# Mutating a nanobody against the phosphocarrier protein HPr

A methionine near the start of the target chain offers a binder two kinds of grip: a flexible, oily side chain, and a strand backbone available for hydrogen bonding. It belongs to the phosphocarrier protein HPr from Hungatella, and the binder is a 126-residue nanobody. All structures and binding effects described here are model predictions, so experiments could tell a different story.

Target sequence: MQMARTRLLEDLHARPAIRFSKICSGFQSEVKIITENGSVLDGKNFIELLGKYAKKGQEIIVISEGKDEREALQAAMAFLKGE

Starting nanobody: QVQLQESGGGLVQAGGSLRLSCAASGGTLRIFIMAWFRQAPGKAREFAAGISWVTGRTDYEDSVKGRFTISRDNAKNTMYLQMNSLKPEDTAVYYCAAFANLGFVRYEDESDYNYWGKGTQVTVSS

Structure prediction before any mutation:
């Protein structure tokens, strides 16, 4: 299991949520987001991300667990940091 | 900060069952993994079972696999260990441990856990 914290540069909504879920779905590992209010979102489920999206400026924790968890975390974090 | 309280230890006959509980309280830190470690007399403390608070994934030491079941209740911040088909070699002090930091963690690595309970004695008589 790996995890890292980041502050969102933009709302994780609509196109960003769809793109994020697509990136996460490219990995075997589970990817979860913990929002500032403690909600746990499936990073591969764009419908869930759209319904309970995290807002610009909020701190979130990204968690990956599985065989490719390091690569999954790196990809998720790069997207969220605008890289 | 995070306080861990074990309960449910005791004396049981071989082939019997016990259920351990570990209640977590006291912190604003998010717990990501909880685990049970055990220390038999004269031996090093060893991993028994662990559970992810985020994904629900479980991991077991081979000698307990199929006999022990780890579970959680997130609403109560409580972890459980159901121990079935107990053997005399399961006699140990059982410790609850929690990981609440950021970074990389392995379920079985004692050094990765930053919160520990005081332990509960389990004694299995033949």
């Amino acid at each position: 299991m790996q995890m890292a914290r980041t502050r969102l540069l933009e709302d994780l909504h609509a196109r960003p949520a769809i793109r994020f879920s697509k990136i996460c779905s490219g990995f075997q590992s589970e990817v979860k987001i913990i929002t500032e209010n403690g909600s746990v979102l499936d990073g591969k489920n764009f419908i869930e991300l759209l319904g309970k999206y995290a807002k610009k400026g909020q701190e979130i924790i990204v968690i990956s667990e599985g065989k490719d968890e390091r690569e999954a975390l790196q990809a998720a974090m790069a997207f969220l940091k605008g890289e | 900060q995070v306080q861990l309280q074990e309960s449910g230890g005791g004396l049981v006959q071989a082939g019997g069952s016990l259920r351990l509980s570990c209640a977590a309280s006291g912190g604003t830190l998010r717990i990501f993994i909880m685990a049970w470690f055990r220390q038999a007399p004269g031996k090093a403390r060893e991993f028994a079972a662990g559970i992810s608070w985020v994904t629900g994934r479980t991991d077991y030491e081979d000698s307990v696999k199929g006999r022990f079941t780890i579970s959680r209740d997130n609403a109560k911040n409580t972890m459980y260990l159901q121990m079935n088909s107990l053997k005399p070699e399961d006699t140990a002090v059982y410790y609850c441990a929690a990981f609440a930091n950021l970074g990389f963690v392995r379920y079985e690595d004692e050094s990765d856990y930053n919160y520990w309970g005081k332990g509960t004695q389990v004694t299995v008589s033949s």

Numbering runs sequentially along each chain and follows no antibody scheme. The methionine is target M3, which forms a hydrophobic patch with target I34, I61 and I63. Nanobody F32, in CDR1, lies across that patch. CDR2 reaches target E30, K32 and E65, while CDR3 runs alongside target M1 to M3.

Each trial applies mutations to the incumbent, the best design so far. Mutations are always in the nanobody, and target residues are labelled as such.

## Trial 1: L102V, F104Y, D112S

With L102->V, F104->Y and D112->S, predicted binding is essentially unchanged. In CDR3, the shorter V102 still touches target M3 and R5 but no longer reaches target I61. Y104 rests against target Q2 as the phenylalanine did, and position 112 has no lasting contact either way. The starting design remains the incumbent.

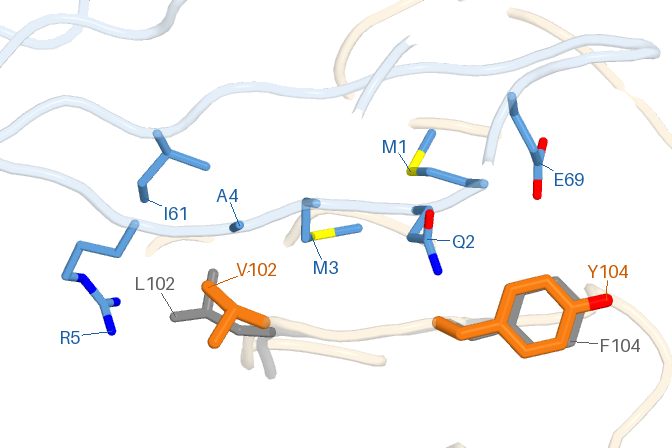
L102->V and F104->Y near target Q2, M3, R5 and I61, with old side chains in gray, new ones in orange and target residues in blue. Throughout, dashed lines are the polar contacts of just the one model drawn; only those that persist from model to model count as bonds in the text.

## Trial 2: I33W, V105K

I33->W with V105->K scores far below the incumbent and is dropped. Both original residues touch target M1, and V105 also forms a backbone hydrogen bond with it. The mutant cannot be placed reliably on the target. A bulky indole and a charged lysine may be poor neighbours for that methionine, though either could be responsible.

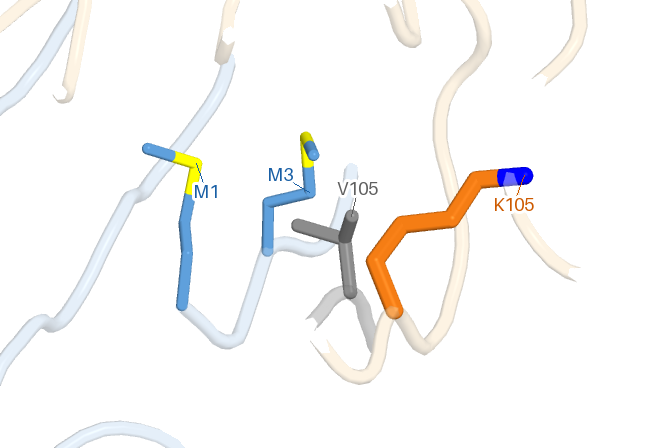
V105->K beside target M1 and M3.

## Trial 3: F99V, L102V

F99->V and L102->V make predicted binding stronger, and both are carried forward. Position 99 gives up its contact with target M3, while V102 keeps target M3 and R5 and loses I61. Lost contacts do not explain a gain. Smaller side chains might let CDR3 settle more comfortably, but that is an inference.

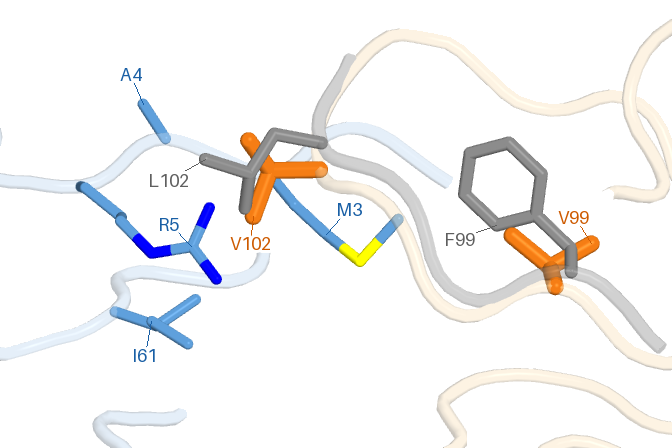
F99->V and L102->V near target M3, R5 and I61.

## Trial 4: R30I, N101E, F104Y

Predicted affinity rises with R30->I, N101->E and F104->Y, and all three join the incumbent. In CDR1, I30 loses the arginine's hydrogen bond to the backbone of target G38 but stays against target I34, a natural partner for a hydrophobic side chain. Position 101 only grazes target M3 before and after, and Y104 keeps target Q2. The credit cannot be divided among them.

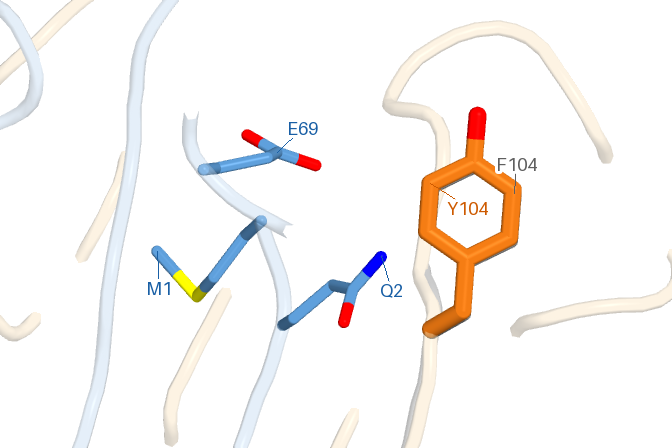
F104->Y near target M1, Q2 and E69.

## Trial 5: F32Y, G103A

After F32->Y and G103->A, the modelled interface deteriorates sharply, so the incumbent stands. F32 had covered target M3, I34 and I61, and G103 had paired its backbone with target M3. No trustworthy binding mode remains. Tyrosine would bring a hydroxyl into an oily patch, and alanine would add a methyl where the chains come very close; either could be costly.

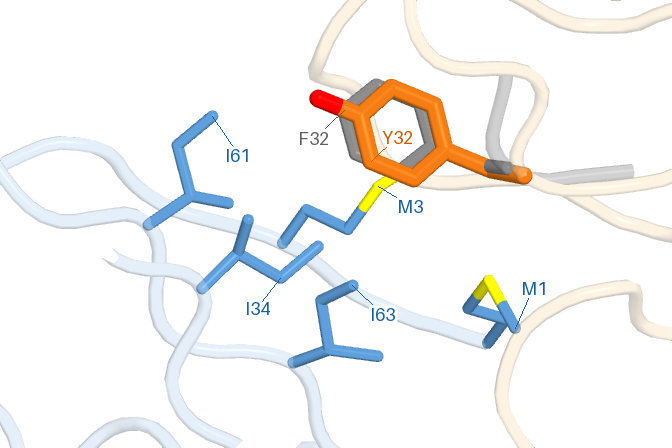
F32->Y among target M3, I34, I61 and I63.

## Trial 6: V54L, V105Y

The V54->L and V105->Y mutant scores far below the incumbent and is set aside. V54, in CDR2, had fitted against target K32 and I63, while V105 had touched target M3 and bonded to the backbone of target M1. The mutant's position on the target is uncertain. Both replacements are larger, suggesting limited room at one or both sites.

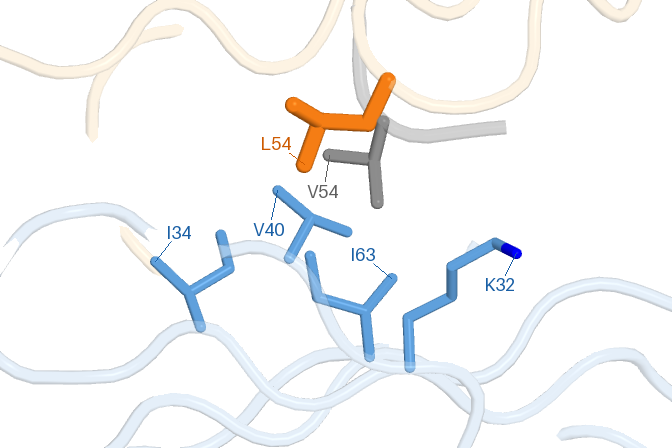
V54->L near target K32, I34, V40 and I63.

## Trial 7: G103A, Y104L

G103->A paired with Y104->L leaves predicted binding much weaker, and neither is kept. The backbone bond to target M3 and the ring's contact with target Q2 give way to a complex too uncertain to interpret. The alanine is shared with trial 5, which casts suspicion on it without isolating it.

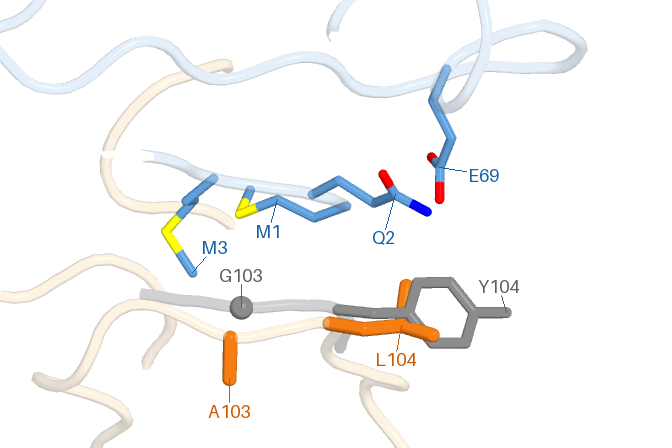
G103->A and Y104->L alongside target M1, Q2 and M3.

## Trial 8: I33Y, V54Y, G103I, Y104L

Predicted affinity falls steeply with I33->Y, V54->Y, G103->I and Y104->L, leaving the incumbent in place. The original residues, drawn from all three CDRs, met target M1, Q2, M3, K32 and I63. The mutant has no dependable placement. Added bulk at 33, 54 and 103 makes crowding plausible, but no single cause can be picked out.

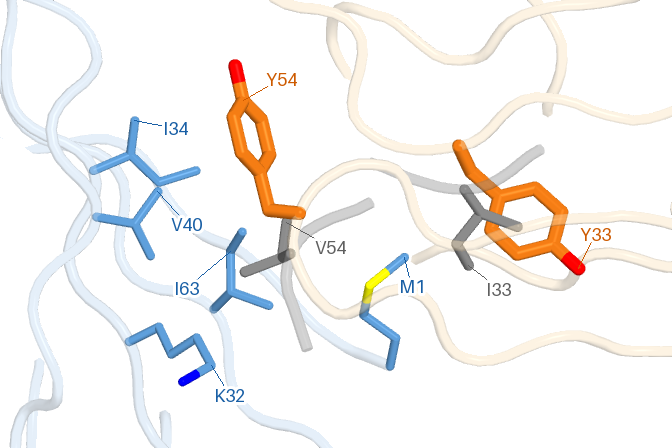
I33->Y and V54->Y near target M1, K32 and I63.

## Trial 9: L29V, D112S

L29->V with D112->S scores above the incumbent and replaces it. Neither position holds a persistent contact with the target, before or after, so the contacts offer no explanation. An indirect effect on the shape of CDR1 or CDR3 is possible.

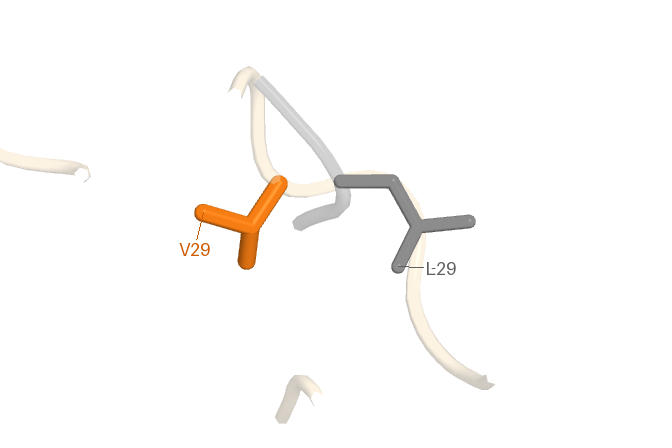
L29->V, with no target residue close enough to be drawn.

## Trial 10: T55K, R57S, G103I, V105I

With T55->K, R57->S, G103->I and V105->I, predicted binding is far weaker, and the set is discarded. In the incumbent, T55 and R57 hydrogen-bond to target E65, and R57 forms a salt bridge with target E30. G103 and V105 supply the backbone bonds to target M3 and M1. The mutant finds no convincing orientation, perhaps because both the polar CDR2 contacts and the CDR3 pairing are disturbed together.

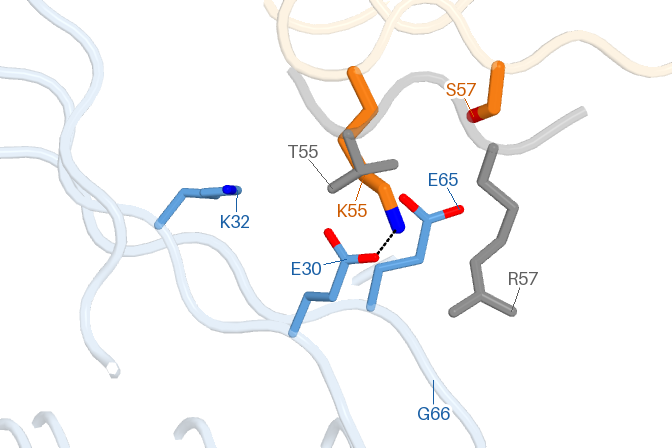
T55->K and R57->S near target E30, K32 and E65.

## Trial 11: F32L, G103P

F32->L and G103->P cause a large fall in predicted affinity, so the incumbent stays. L32 touches target M1 and M3 but loses target I34 and I61. P103 retains a backbone bond with target M3, yet neighbouring V102 comes away from target M3, R5 and I61.

Nanobody S52 gains a hydrogen bond to target E65, and nanobody E101 a salt bridge to target R5. These polar gains apparently cannot repay the lost hydrophobic packing.

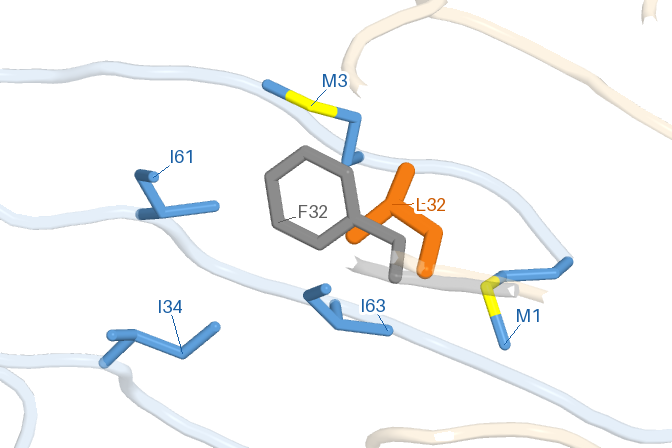
F32->L among target M1, M3, I34 and I61.

## Trial 12: T58K, R106D

T58->K and R106->D score about level with the incumbent and are not adopted. Neither position engages the target consistently in either form, which may be why such changes of charge pass quietly. Nearby, T55 gains contact with the surface of target E65, while V105 loses touch with target M3.

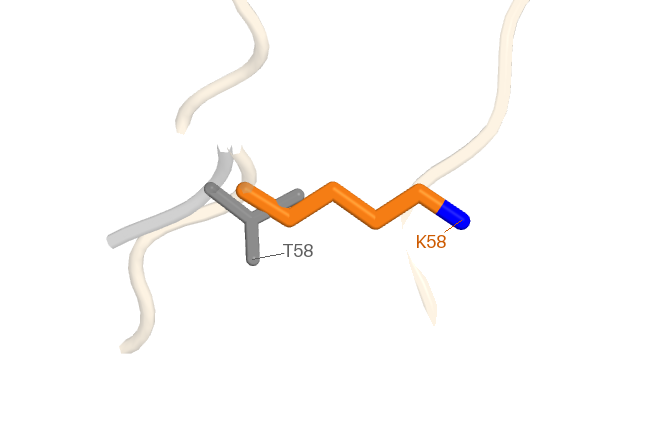
T58->K, with no target residue near enough to appear.

## Trial 13: S52D, G103L, Y104D, V105I

The modelled interface deteriorates greatly under S52->D, G103->L, Y104->D and V105->I, and none is retained. S52 had only brushed target M1 and E65, while residues 103 to 105 had followed target M1 to M3. The mutant cannot be positioned with any certainty. Aspartate at 52 might repel target E65, and leucine at 103 might distort the backbone pairing.

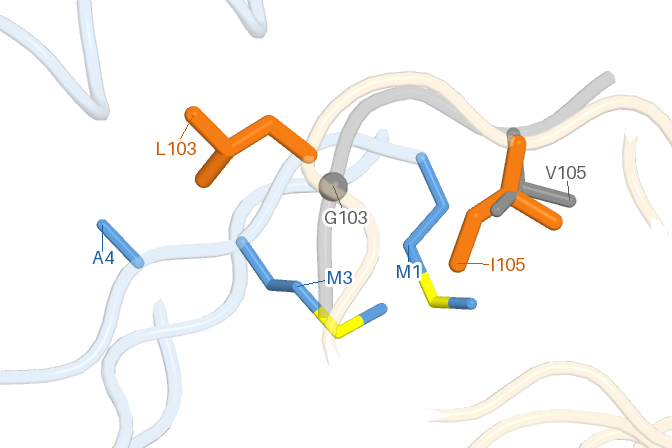
G103->L and V105->I beside target M1, M3 and A4.

## Trial 14: T55I, R57K, V102A, Y104R

Together, T55->I, R57->K, V102->A and Y104->R score far below the incumbent and are dropped. I55 touches target E30 and K32, but its side chain cannot hydrogen-bond to target E65. K57 still lies against target E65, without the arginine's backbone hydrogen bond there or its salt bridge to target E30.

In this incumbent V102 reaches target M3, R5 and I61, whereas A102 keeps only M3. R104 stays on target Q2 but brings its positive charge close to target R70. Any of these could contribute, despite new contacts from F32 to target I63 and from V54 to target V40.

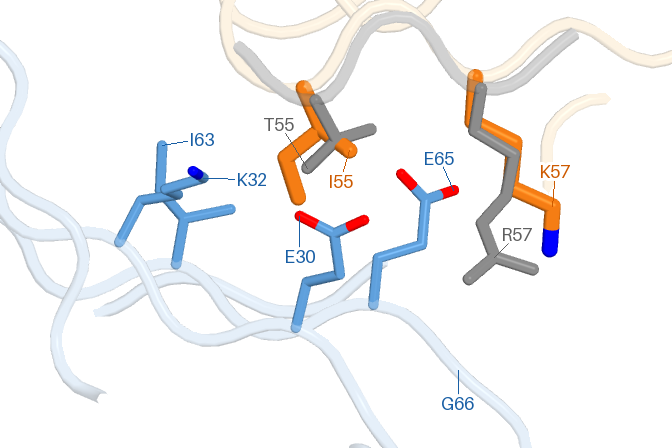
T55->I and R57->K near target E30, K32 and E65.

## Trial 15: I33V, Y104D, R106D

I33->V, Y104->D and R106->D leave predicted affinity about where it was, and the incumbent is unchanged. V33 keeps target M1, D104 stays against target Q2 and adds a hydrogen bond to it, and position 106 remains unengaged. Elsewhere, F32 picks up target I63, V102 picks up target A4, and V105 shifts from target M3 to M1. In this combination, at least, position 104 does not need an aromatic ring.

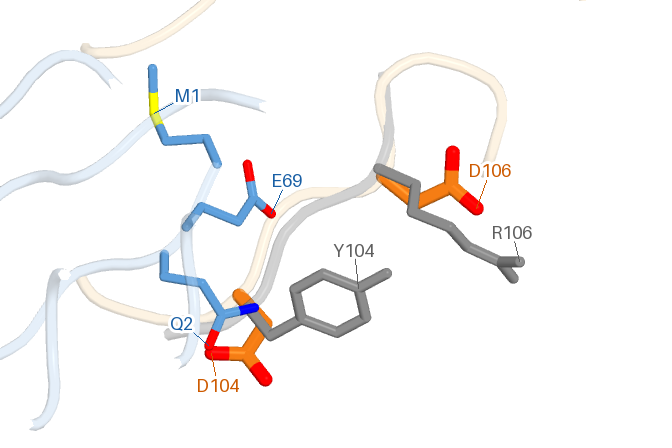
Y104->D and R106->D near target M1, Q2 and E69.

## Trial 16: T28N, I33V, W53L, T58K

Predicted binding is stronger with T28->N, I33->V, W53->L and T58->K, and this design becomes the incumbent. Of these positions only 33 touches the target consistently, meeting target M1 as before, while V105 loses its contact with target M3. Nothing in the contacts accounts for the gain. I33->V and T58->K each appeared in a neutral trial, which hints at a role for the other mutations or for the combination.

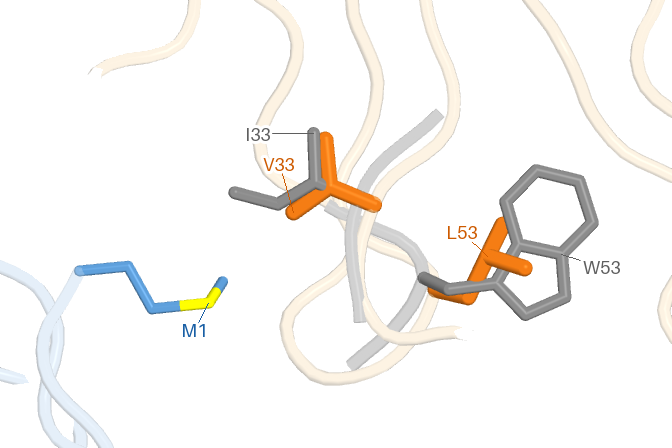
I33->V and W53->L, shown with target M1.

## Trial 17: V54Y, G103Y

V54->Y and G103->Y make predicted binding far weaker and are not kept. Y54 trades target K32 for I34 and V40 while holding I63. Y103 preserves the backbone bond with target M3, but V102 loses target M3 and R5. F32 leaves target I34 and picks up target M1 and I63, and S52 gains a hydrogen bond to target E65. The added rings seem to displace their neighbours, so a surviving backbone bond is no guarantee of a good fit.

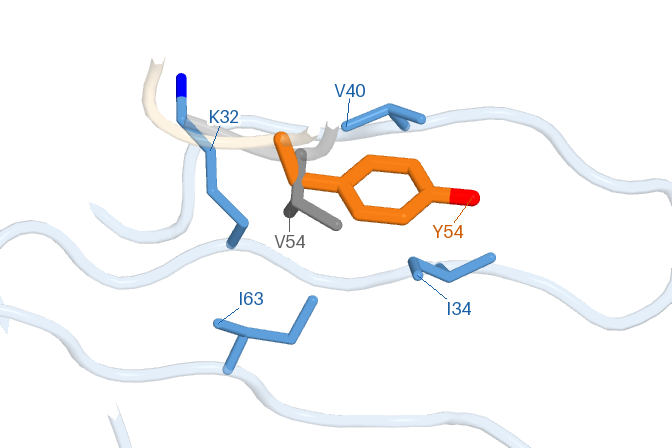
V54->Y near target K32, I34, V40 and I63.

## Trial 18: I30A, S52N, Y107Q

With I30->A, S52->N and Y107->Q, predicted affinity falls a long way, and the incumbent holds. A30 no longer reaches target I34, and Q107 loses both the tyrosine's hydrogen bond and its packing with target E65. N52, like serine, only skims target M1 and E65. Although V105 gains contact with target M1, V33 loses it, and T55 and R57 lose packing with target E30 and E65 respectively. The shorter residues at 30 and 107 may loosen both flanks of the interface.

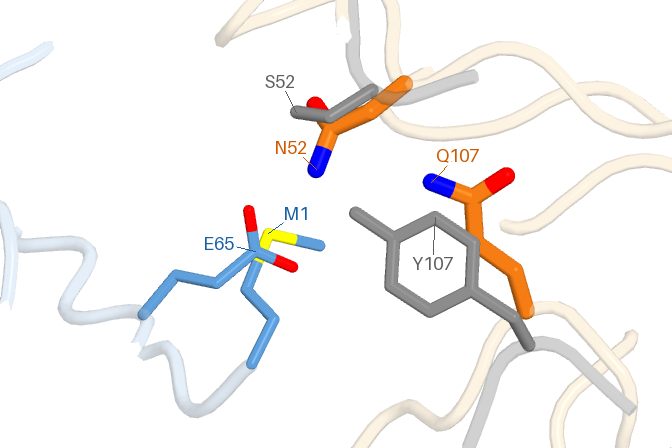
S52->N and Y107->Q near target M1 and E65.

## Trial 19: V33I, V102P

V33->I with V102->P scores below the incumbent and is dropped. I33 touches target M1 just as valine does, while P102 keeps target M3 and R5 but loses I61. Valine also lacked that contact in trial 3, so its loss is an incomplete explanation. Proline may constrain the backbone next to G103, though the return to isoleucine could also matter.

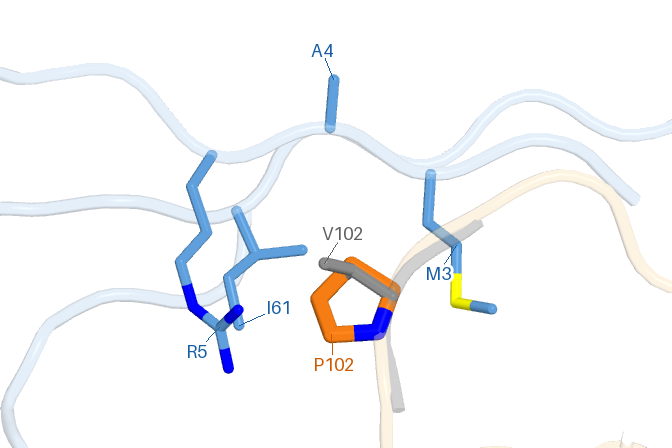
V102->P near target M3, R5 and I61.

## The final design

The best design overall comes from trial 16. It scores far above the starting nanobody, and its interface is predicted with confidence. It carries T28->N, L29->V, R30->I, I33->V, W53->L, T58->K, F99->V, N101->E, L102->V, F104->Y and D112->S.

Final nanobody: QVQLQESGGGLVQAGGSLRLSCAASGGNVIIFVMAWFRQAPGKAREFAAGISLVTGRKDYEDSVKGRFTISRDNAKNTMYLQMNSLKPEDTAVYYCAAVAEVGYVRYEDESSYNYWGKGTQVTVSS

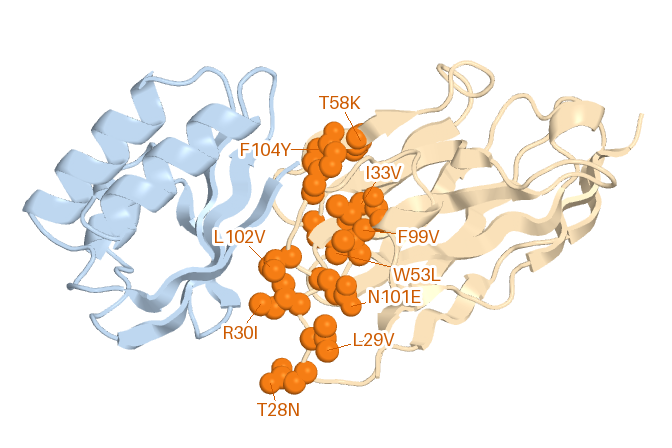
The whole final complex, with the target in pale blue, the nanobody in pale orange and side chains that differ from the start as orange spheres.

## What this target wants from a binder

The predictions favor close hydrophobic cover of target M3, I34, I61 and I63. The nanobody supplies it with phenylalanine at 32 and compact aliphatic residues around it: I30 on target I34, V54 on target K32 and I63, and V102 on target M3, R5 and I61. V33 adds contact with target M1.

They also favor backbone pairing with target M3 and M1, through glycine at 103 and valine at 105. Every trial replacing either residue scores far lower, although always with other mutations present. Position 104, against target Q2, appears more permissive, accepting phenylalanine, tyrosine or aspartate.

At the acidic edge of the site, the modelled interface favors hydrogen-bond donors for target E65, namely T55 and Y107, with R57 alongside. Changes that the predictions argue against, each tested only in combination, include bulky rings at 33, larger side chains at 54 and 105, proline at 102, a positive charge at 104 near target R70, and stripping away the polar partners of target E65. Extra contacts alone are a poor guide, since the predicted gains here come from designs that keep the core contacts while trimming or altering the residues around them.